The starting design is a nanobody that sits against a mostly helical surface of its target, a UspA domain-containing protein from Burkholderiales.

Target sequence: MTRILVPIEPEEPARTRSAIEQVVRMRRSDRVTVRLLRVQPKVSGHVAMLFSARELLELQLEAGAEDLQYAQRLLDLAGVPYASTVLVGRTAETIAMAARDYGCDRIVFGRDEPGLAGRIFGSLAQQVRQHLGASGDPQVIGS

Starting design: QVQLQESGGGLVQAGGSLRLSCAASGNPSSFLAMGWYRQAPGKEREFVAAINRGGRTNYADSVKGRFTISRDNAKNTVYLQMNSLKPEDTAVYYCASLLRGYWGQGTQVTVSS

Backbone model:
């Protein structure tokens, strides 16, 4: 049983489609479990001061649930069972932590170029690999 | 993917009133927490008011009692009712989607003495 984590970036629908297609292909040859993950970025300190911590979390979770809807529809159409999780935090760090906490064997990112507008860091997959360190667990697939 | 369109600005005499509107299009989650900000010439942009989808509001001290933020969830529209306007309220007013960090183009409010 291979435990797969699929991080979702809602601004990257082609990457999402690519990742889901890859998971569907893996399911043909192996028994897999699938978990979708959306990491909501932290809001600015000013915005955080406008809300109670509980209220902000509820709003963030609602926004993240919406962000997962496209991936969920793709898996539903493919007949693939899945679980869904929304977390709040630094994106790459939180993905790496979730993969370890859920005991994932693989993290599947889709194939696409990183967003160009305002993003100067390496790809999200590379950033997650850096947070996972030399252990190599779990395997990071995609770019 | 989200567009925010402010309207209702203009010229008004001190003591008068204006109602600003912000029509929003795009994903419903962009409207979960909305705010108004303003920027006067030569000053930094400052917070005016915020409202969440449940109707809870927050106001800058300088506008409490004079300004009211409200929302129409069916229309994805946020309003700023501005009463007892003062020349100090003269600014460009911006609508913002607080969770997503999107901003409108702004609408000019000018309060003459």
């Amino acid at each position: 049983m291979t435990r797969i984590l699929v991080p979702i970036e809602p601004e990257e629908p082609a990457r999402t489609r690519s990742a889901i297609e890859q998971v569907v292909r893996m399911r043909r040859s192996d028994r897999v479990t699938v978990r979708l993950l959306r990491v909501q970025p932290k809001v600015s300190g000013h915005v955080a001061m406008l809300f109670s911590a509980r209220e902000l979390l509820e709003l963030q979770l609602e926004a993240g649930a919406e962000d997962l809807q496209y991936a969920q529809r793709l898996l539903d159409l493919a007949g693939v069972p899945y679980a869904s999780t929304v977390l709040v935090g630094r994106t790459a760090e939180t993905i790496a932590m979730a993969a370890r906490d859920y005991g994932c064997d693989r993290i599947v990112f889709g194939r696409d170029e990183p967003g160009l507008a305002g993003r100067i860091f390496g790809s999200l997959a590379q950033q997650v690999r850096q947070h996972l360190g030399a252990s190599g667990d779990p395997q990071v697939i995609g770019s | 993917q989200v567009q925010l369109q402010e309207s209702g600005g203009g010229l008004v005499q001190a003591g008068g009133s204006l109602r600003l509107s912000c029509a929003a299009s795009g994903n419903p989650s962009s409207f979960l927490a909305m705010g108004w900000y303003r920027q006067a010439p030569g000053k930094e942009r400052e917070f005016v008011a915020a409202i969440n989808r449940g109707g809870r509001t927050n106001y800058a001290d300088s506008v409490k009692g004079r300004f009211t933020i409200s929302r129409d969830n069916a229309k994805n529209t946020v309003y700023l009712q501005m009463n007892s306007l003062k020349p100090e309220d003269t600014a460009v007013y911006y609508c913002a989607s607080l969770l997503r960090g999107y901003w409108g183009q702004g609408t000019q409010v000018t309060v003459s003495s």

Residues are numbered sequentially along each chain, without an antibody numbering scheme. All structures and outcomes here are computed, and none has been confirmed by experiment.

The binder's framework residues Y37 and F47 meet target H46, while its A33, N58 and L98 cover a hydrophobic patch formed by target V47, L50 and F51. Further along, binder L32 and L99 lie against target L59. The target's acidic E55, E62, E66 and D67 face the binder's polar groups, including R53 and R56 in CDR2 and R100 in CDR3. This is the initial working design, the best so far, from which each variant is made and against which it is compared.

The first variant is L99A, which shortens the CDR3 leucine that rests on target L59. It is predicted to weaken binding. Alanine keeps no steady contact with the target, although binder N58 gains a hydrogen bond to the backbone of target L50. A methyl group is probably too short to bury the surface that leucine covers.

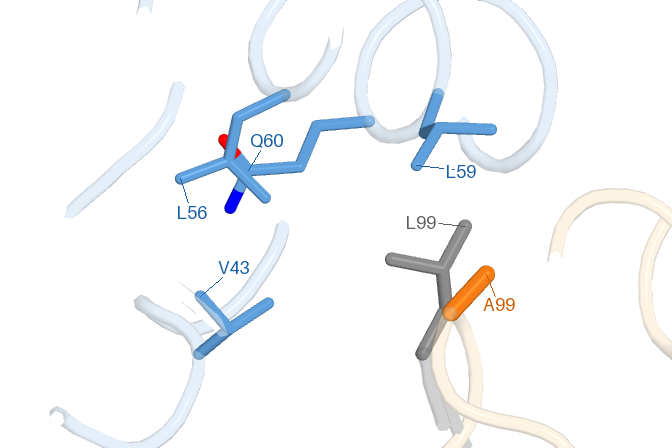
L99A near target V43, L56, L59 and Q60, with the old side chain gray, the new one orange and target residues blue. These views use one predicted model apiece and draw its polar contacts as dashes; some don't hold up in repeat predictions, and the text doesn't count them.

L32I+L98Y changes two other leucines: L32 in CDR1 touches target L59, E62 and A63, and L98 in CDR3 touches target V47 and F51. The modelled interaction gets weaker. The binder shifts, leaving I32 on target F51 and L59 and Y98 on V47 alone, and binder Y37 loses its hold on target H46. Either isoleucine's branching near the backbone or tyrosine's bulk could spoil the fit.

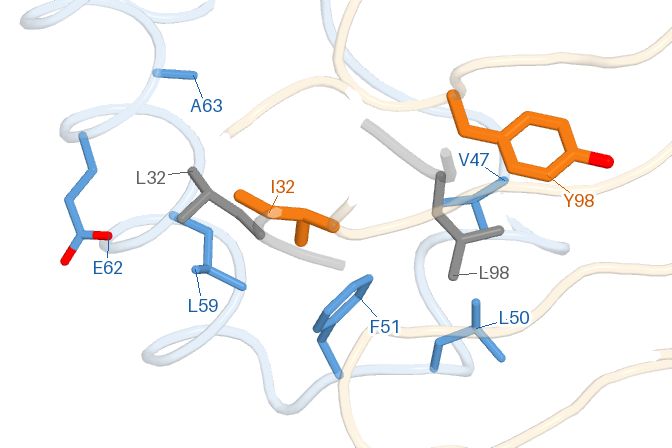
L32I+L98Y with target V47, L50, F51, L59, E62 and A63.

In S29P+R100I, the serine being replaced lies against target A63 and hydrogen bonds to E66, partly through its backbone. The arginine forms salt bridges with target E66 and D67, but is also near the positive R38. This pair is predicted to impair binding severely, and no reliable pose emerges. Proline lacks both a hydroxyl and a backbone NH, and isoleucine has no charge, so both may give up polar links to the acidic helix.

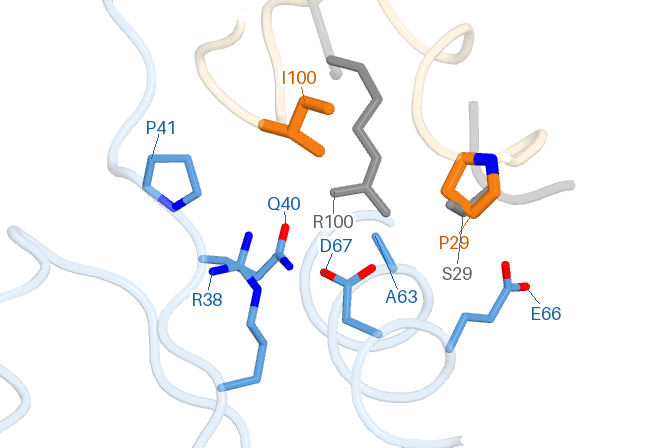
S29P+R100I beside target R38, Q40, P41, A63, E66 and D67.

A33Y+R100Q replaces the same arginine and enlarges the alanine that touches target F51. Here the modelled interaction gets much weaker. Y33 spreads over target V47, L50 and F51, but Q100 only grazes its surroundings, and the hydrogen bond from binder N52 to target E55 disappears. The lost salt bridges at position 100 or crowding by the new ring could be responsible.

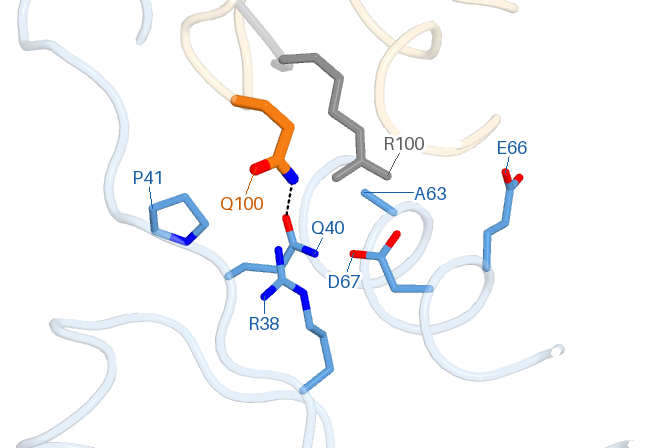
R100Q among target R38, Q40, P41, A63, E66 and D67.

N52S alters a CDR2 asparagine that lies against target F51 and hydrogen bonds to E55. It is predicted to improve binding, and the variant becomes the working design. Serine makes the same contacts, so these do not explain the gain. Its smaller side chain may simply fit more easily between the aromatic ring and the carboxylate.

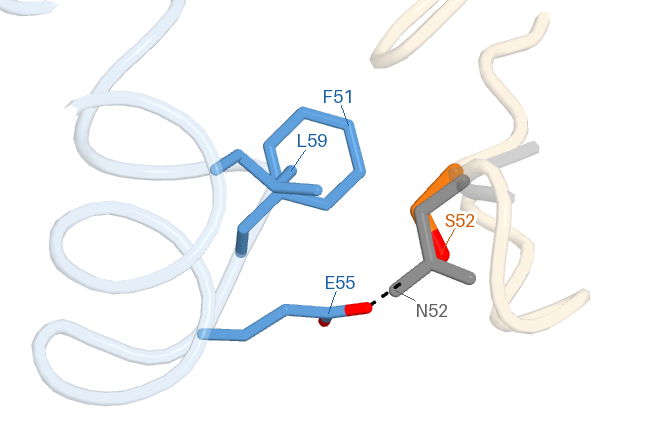
N52S next to target F51, E55 and L59.

P28R+L32A combines a change at a proline that only brushes target E66 with a shortening of the leucine on target L59, E62 and A63. The pair is predicted to weaken binding. R28 forms a salt bridge with target E62, while A32 retains only L59. The binder shifts, breaking the hydrogen bonds from its S29 backbone to target E66 and from its Y37 to target H46. The added charge pair apparently does not make up for these losses.

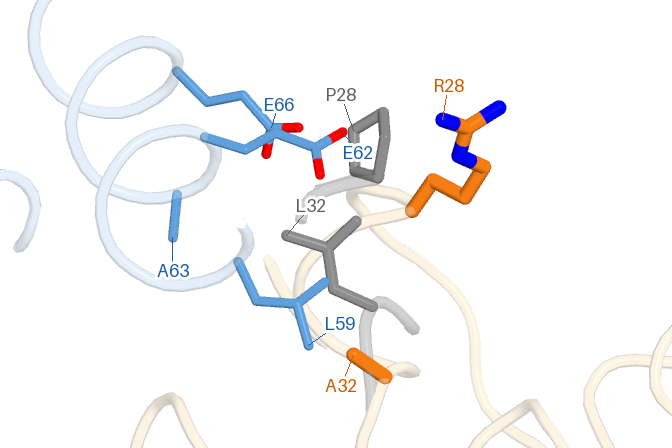
P28R+L32A facing target L59, E62, A63 and E66.

N27S+S52D replaces an asparagine resting on target E66 and the serine that contacts target F51 and E55. Predicted binding is essentially unchanged, and the working design keeps N27 and S52. In the variant, S27 hydrogen bonds to target E66, while D52 stays on F51 but brings a negative charge close to E55. A favorable bond and a repulsion may be cancelling, or both may matter little.

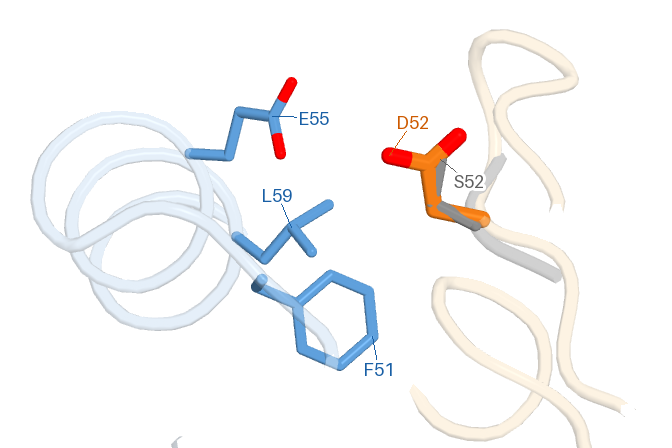
S52D alongside target F51, E55 and L59.

R56I changes a CDR2 arginine that, in the working design, lies against target E55. The modelled interaction stays about the same, and the mutation is not kept. Isoleucine also rests on E55. Elsewhere, binder N27 and S29 leave target E66 for E11 and D67, and binder R53 gains a salt bridge with E66. Position 56 seems able to do without a positive charge.

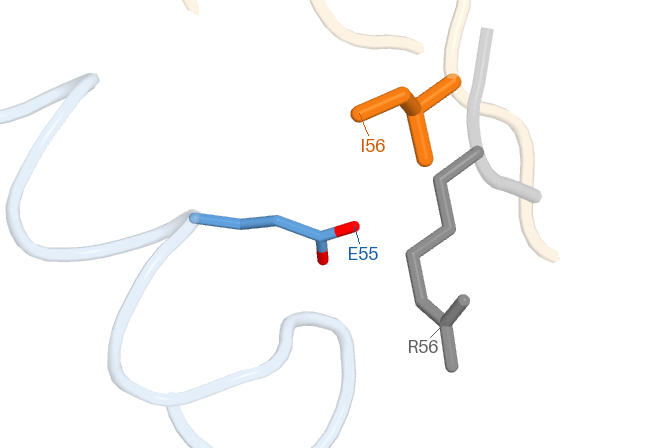
R56I beside target E55.

N58M+L99Q makes one polar position nonpolar and one nonpolar position polar. Binder N58 touches target L50 and hydrogen bonds to its backbone, while binder L99 rests on target L59. The pair is predicted to weaken binding greatly, and the binder can no longer be placed with confidence. Methionine cannot reproduce the amide's hydrogen bond, and glutamine is a poor partner for a leucine. The latter agrees with L99A, though either mutation could dominate.

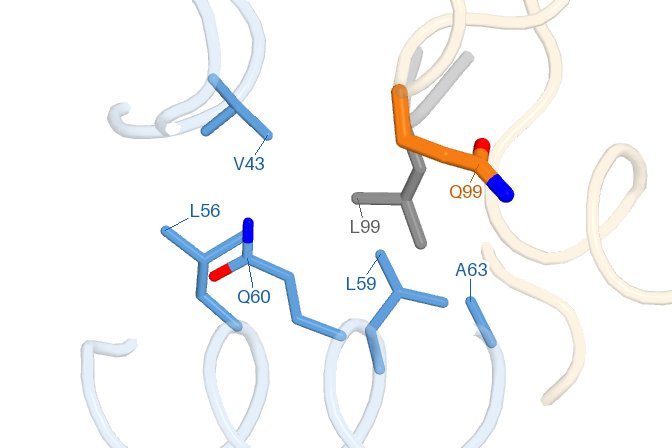
L99Q near target V43, L56, L59, Q60 and A63.

F31H+L32P alters neighbors in CDR1: F31 has no lasting contact with the target, whereas L32 meets target L59, E62 and A63. The modelled interaction becomes far weaker. H31 makes no stable contact either, P32 reaches only L59, and the binder shifts so that its N27 and S29 lose contacts with target E66 and A63. Proline restricts the backbone and may distort the loop, but a contribution from histidine cannot be excluded.

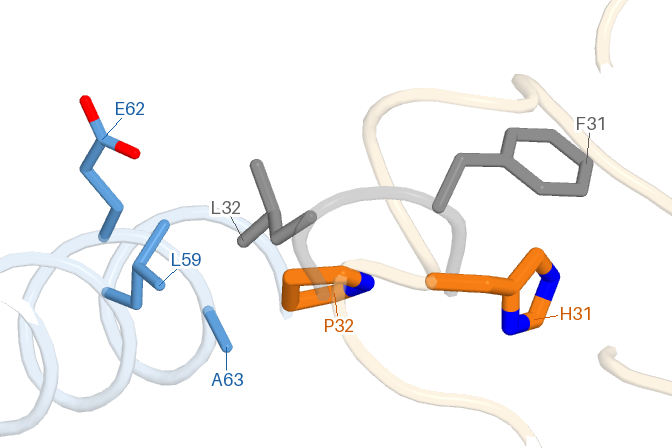
F31H+L32P opposite target L59, E62 and A63.

L32A on its own trims the leucine that spans target L59, E62 and A63. It is predicted to impair binding. Alanine keeps only L59, and the binder again shifts, giving up CDR1 contacts with target A63 and E66 while gaining others with target L50. In this design, leucine probably acts as a prop that positions CDR1 along the helix. Its removal could be enough to explain the result of P28R+L32A.

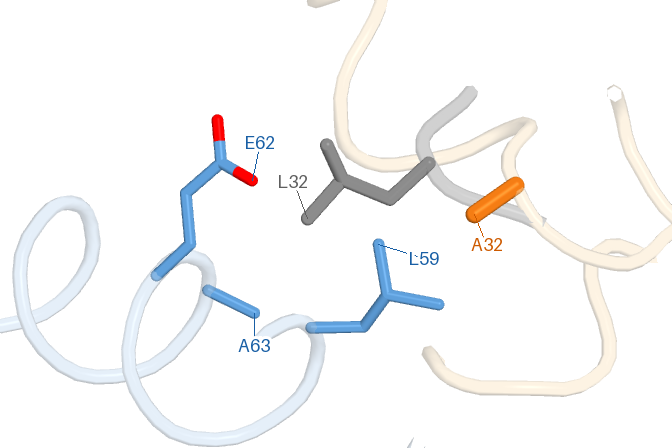
L32A with target L59, E62 and A63.

R53A removes the CDR2 arginine that forms a salt bridge with target E62. The mutation is predicted to weaken binding sharply. Alanine has no steady partner and the pose moves, separating binder L32 from target E62 and A63 and breaking the hydrogen bond between binder Y37 and target H46. These distant losses suggest that the salt bridge helps orient the whole binder.

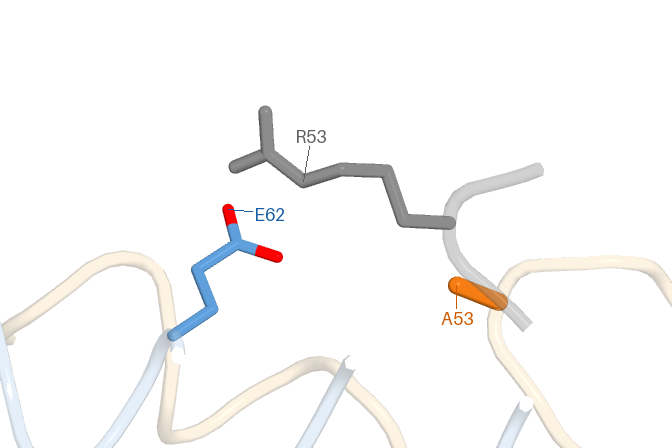
R53A opposite target E62.

L32A+G54A pairs the trimming of the leucine on target L59, E62 and A63 with a change at a CDR2 glycine that has no steady target contact. The modelled interaction weakens. A54 also stays clear of the target, A32 holds only L59, and the binder shifts much as it does with L32A alone. The extra methyl group at position 54 offers no evident compensation.

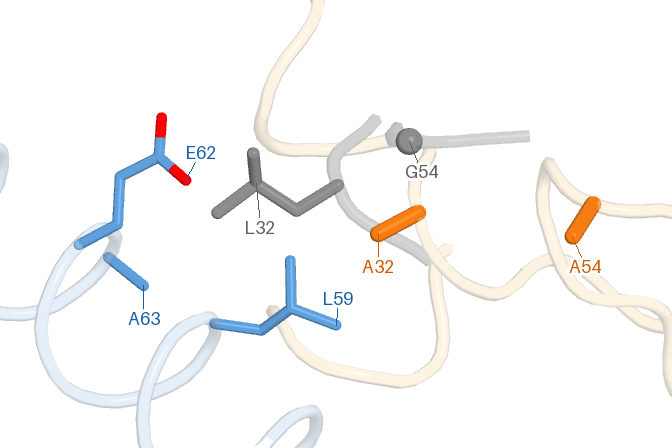
L32A+G54A with target L59, E62 and A63.

R53Y puts an aromatic ring in place of the arginine paired with target E62. This is predicted to impair binding greatly. Tyrosine finds no lasting contact, binder S52 loses its hydrogen bond to target E55, and binder L98 leaves target F51. Since a small and a large neutral side chain both fare badly, the position probably needs arginine's combination of reach and positive charge.

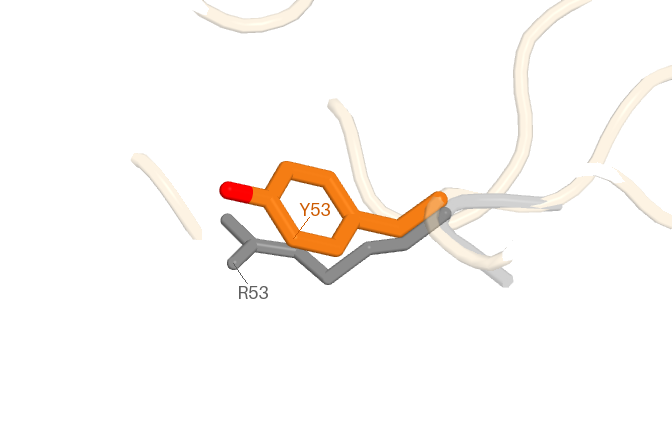
R53Y, with the previous binder superimposed on the new pose and no target residue near enough to draw.

L32A+R100M again shortens the leucine on target L59, E62 and A63. It also replaces the arginine that, in the working design, forms a salt bridge with target D67, hydrogen bonds to the A63 backbone and sits near R38. The combination is predicted to strengthen binding, and it becomes the working design. A32 only skims the helix, but M100 settles against target E11 and P41. The binder's Q1 and V2 now reach target E11, and its N27 moves from target E66 to P10.

Because L32A alone is unfavorable, the gain points to R100M, at least alongside A32. Methionine may relieve repulsion from target R38 while offering a long, flexible nonpolar chain to P41. Removing the charge does not guarantee a gain, as the R100I and R100Q variants show, though each of those carries another mutation.

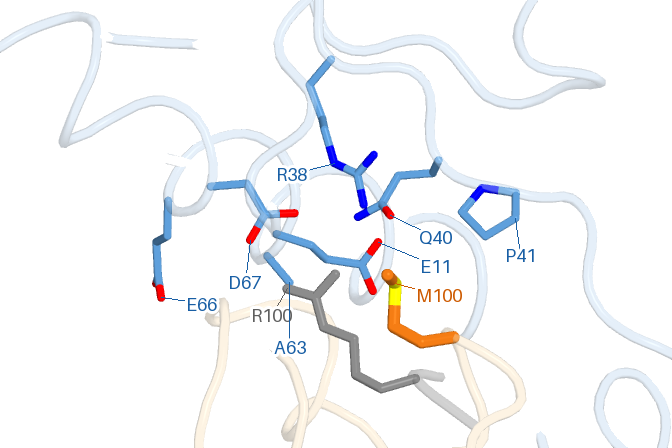
R100M among target E11, R38, Q40, P41, A63, E66 and D67.

F31L+R56V changes the phenylalanine that has no steady target contact and the arginine that now both touches target E55 and forms a salt bridge with it. The modelled interaction gets stronger, and both mutations join the working design. L31 stays out of contact, V56 rests on E55 without a charge, and binder P28 and R53 gain contact with target A63. The mutated residues' own contacts do not explain the gain. A subtle reseating of the loops is possible, and neither mutation can be credited separately.

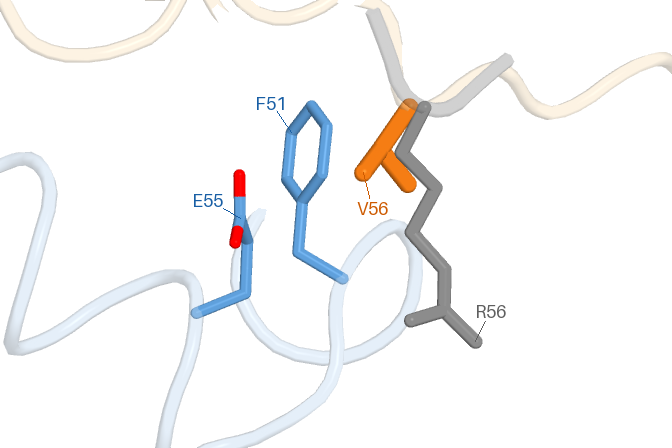
R56V near target F51 and E55.

V56R+L98H restores arginine in place of the valine on target E55 and replaces the leucine on target V47 and F51. The pair is predicted to weaken binding substantially, so the working design stands. The binder shifts, R56 turns to target L50, H98 retains only V47, and binder N27 loses target P10 and D67. Since earlier working designs accommodate R56, the polar histidine on a hydrophobic patch is the likelier cause. The L98Y variant also loses F51, although neither substitution at 98 is tested alone.

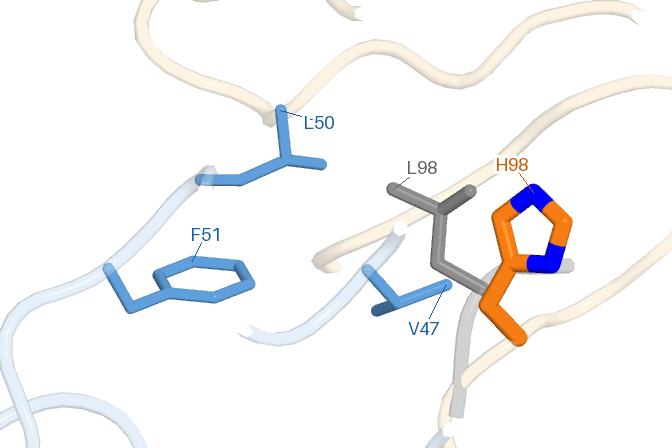
L98H beside target V47, L50 and F51.

The best design overall is therefore F31L+L32A+N52S+R56V+R100M. Its interface is modelled with confidence, and it is predicted to bind much more strongly than the starting design.

Final design: QVQLQESGGGLVQAGGSLRLSCAASGNPSSLAAMGWYRQAPGKEREFVAAISRGGVTNYADSVKGRFTISRDNAKNTVYLQMNSLKPEDTAVYYCASLLMGYWGQGTQVTVSS

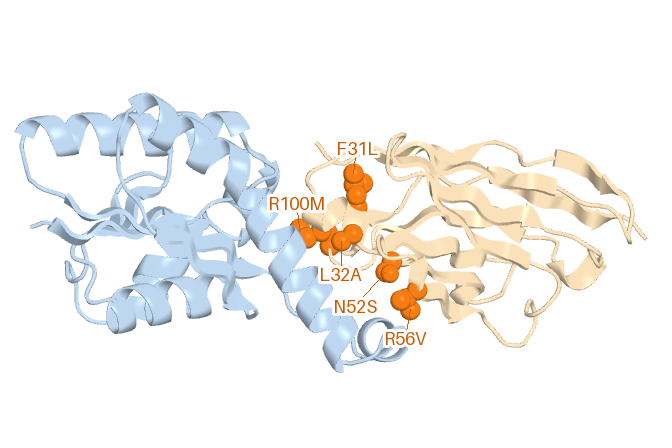
The whole final complex, with the target pale blue, the binder pale orange and the side chains that differ from the start as orange spheres.

For this target, the predictions favor a binder that covers the hydrophobic patch and pairs selectively with the acidic helix. On the patch, binder L98 and A33 meet target F51, with L98 also on V47, while binder F47 and N58 meet target L50 and Y37 hydrogen bonds to target H46. A small serine suits position 52, and leucine is preferred at 99, which ends up against target Q60. The clearest charge requirement is arginine at 53, bridging to target E62 and, in the final design, E66. Polar N27 and S29 supply hydrogen bonds to target D67. Valine serves at 56, and methionine, together with alanine at 32, is favored at 100 beside target P41.

The predictions argue against neutral replacements for R53, shortening L99, and shrinking L32 while R100 remains. With less certainty, because they occur only in paired mutations, they also disfavor prolines at 29 or 32, tyrosine at 33, methionine at 58, and polar or aromatic substitutes for the leucines at 98 and 99.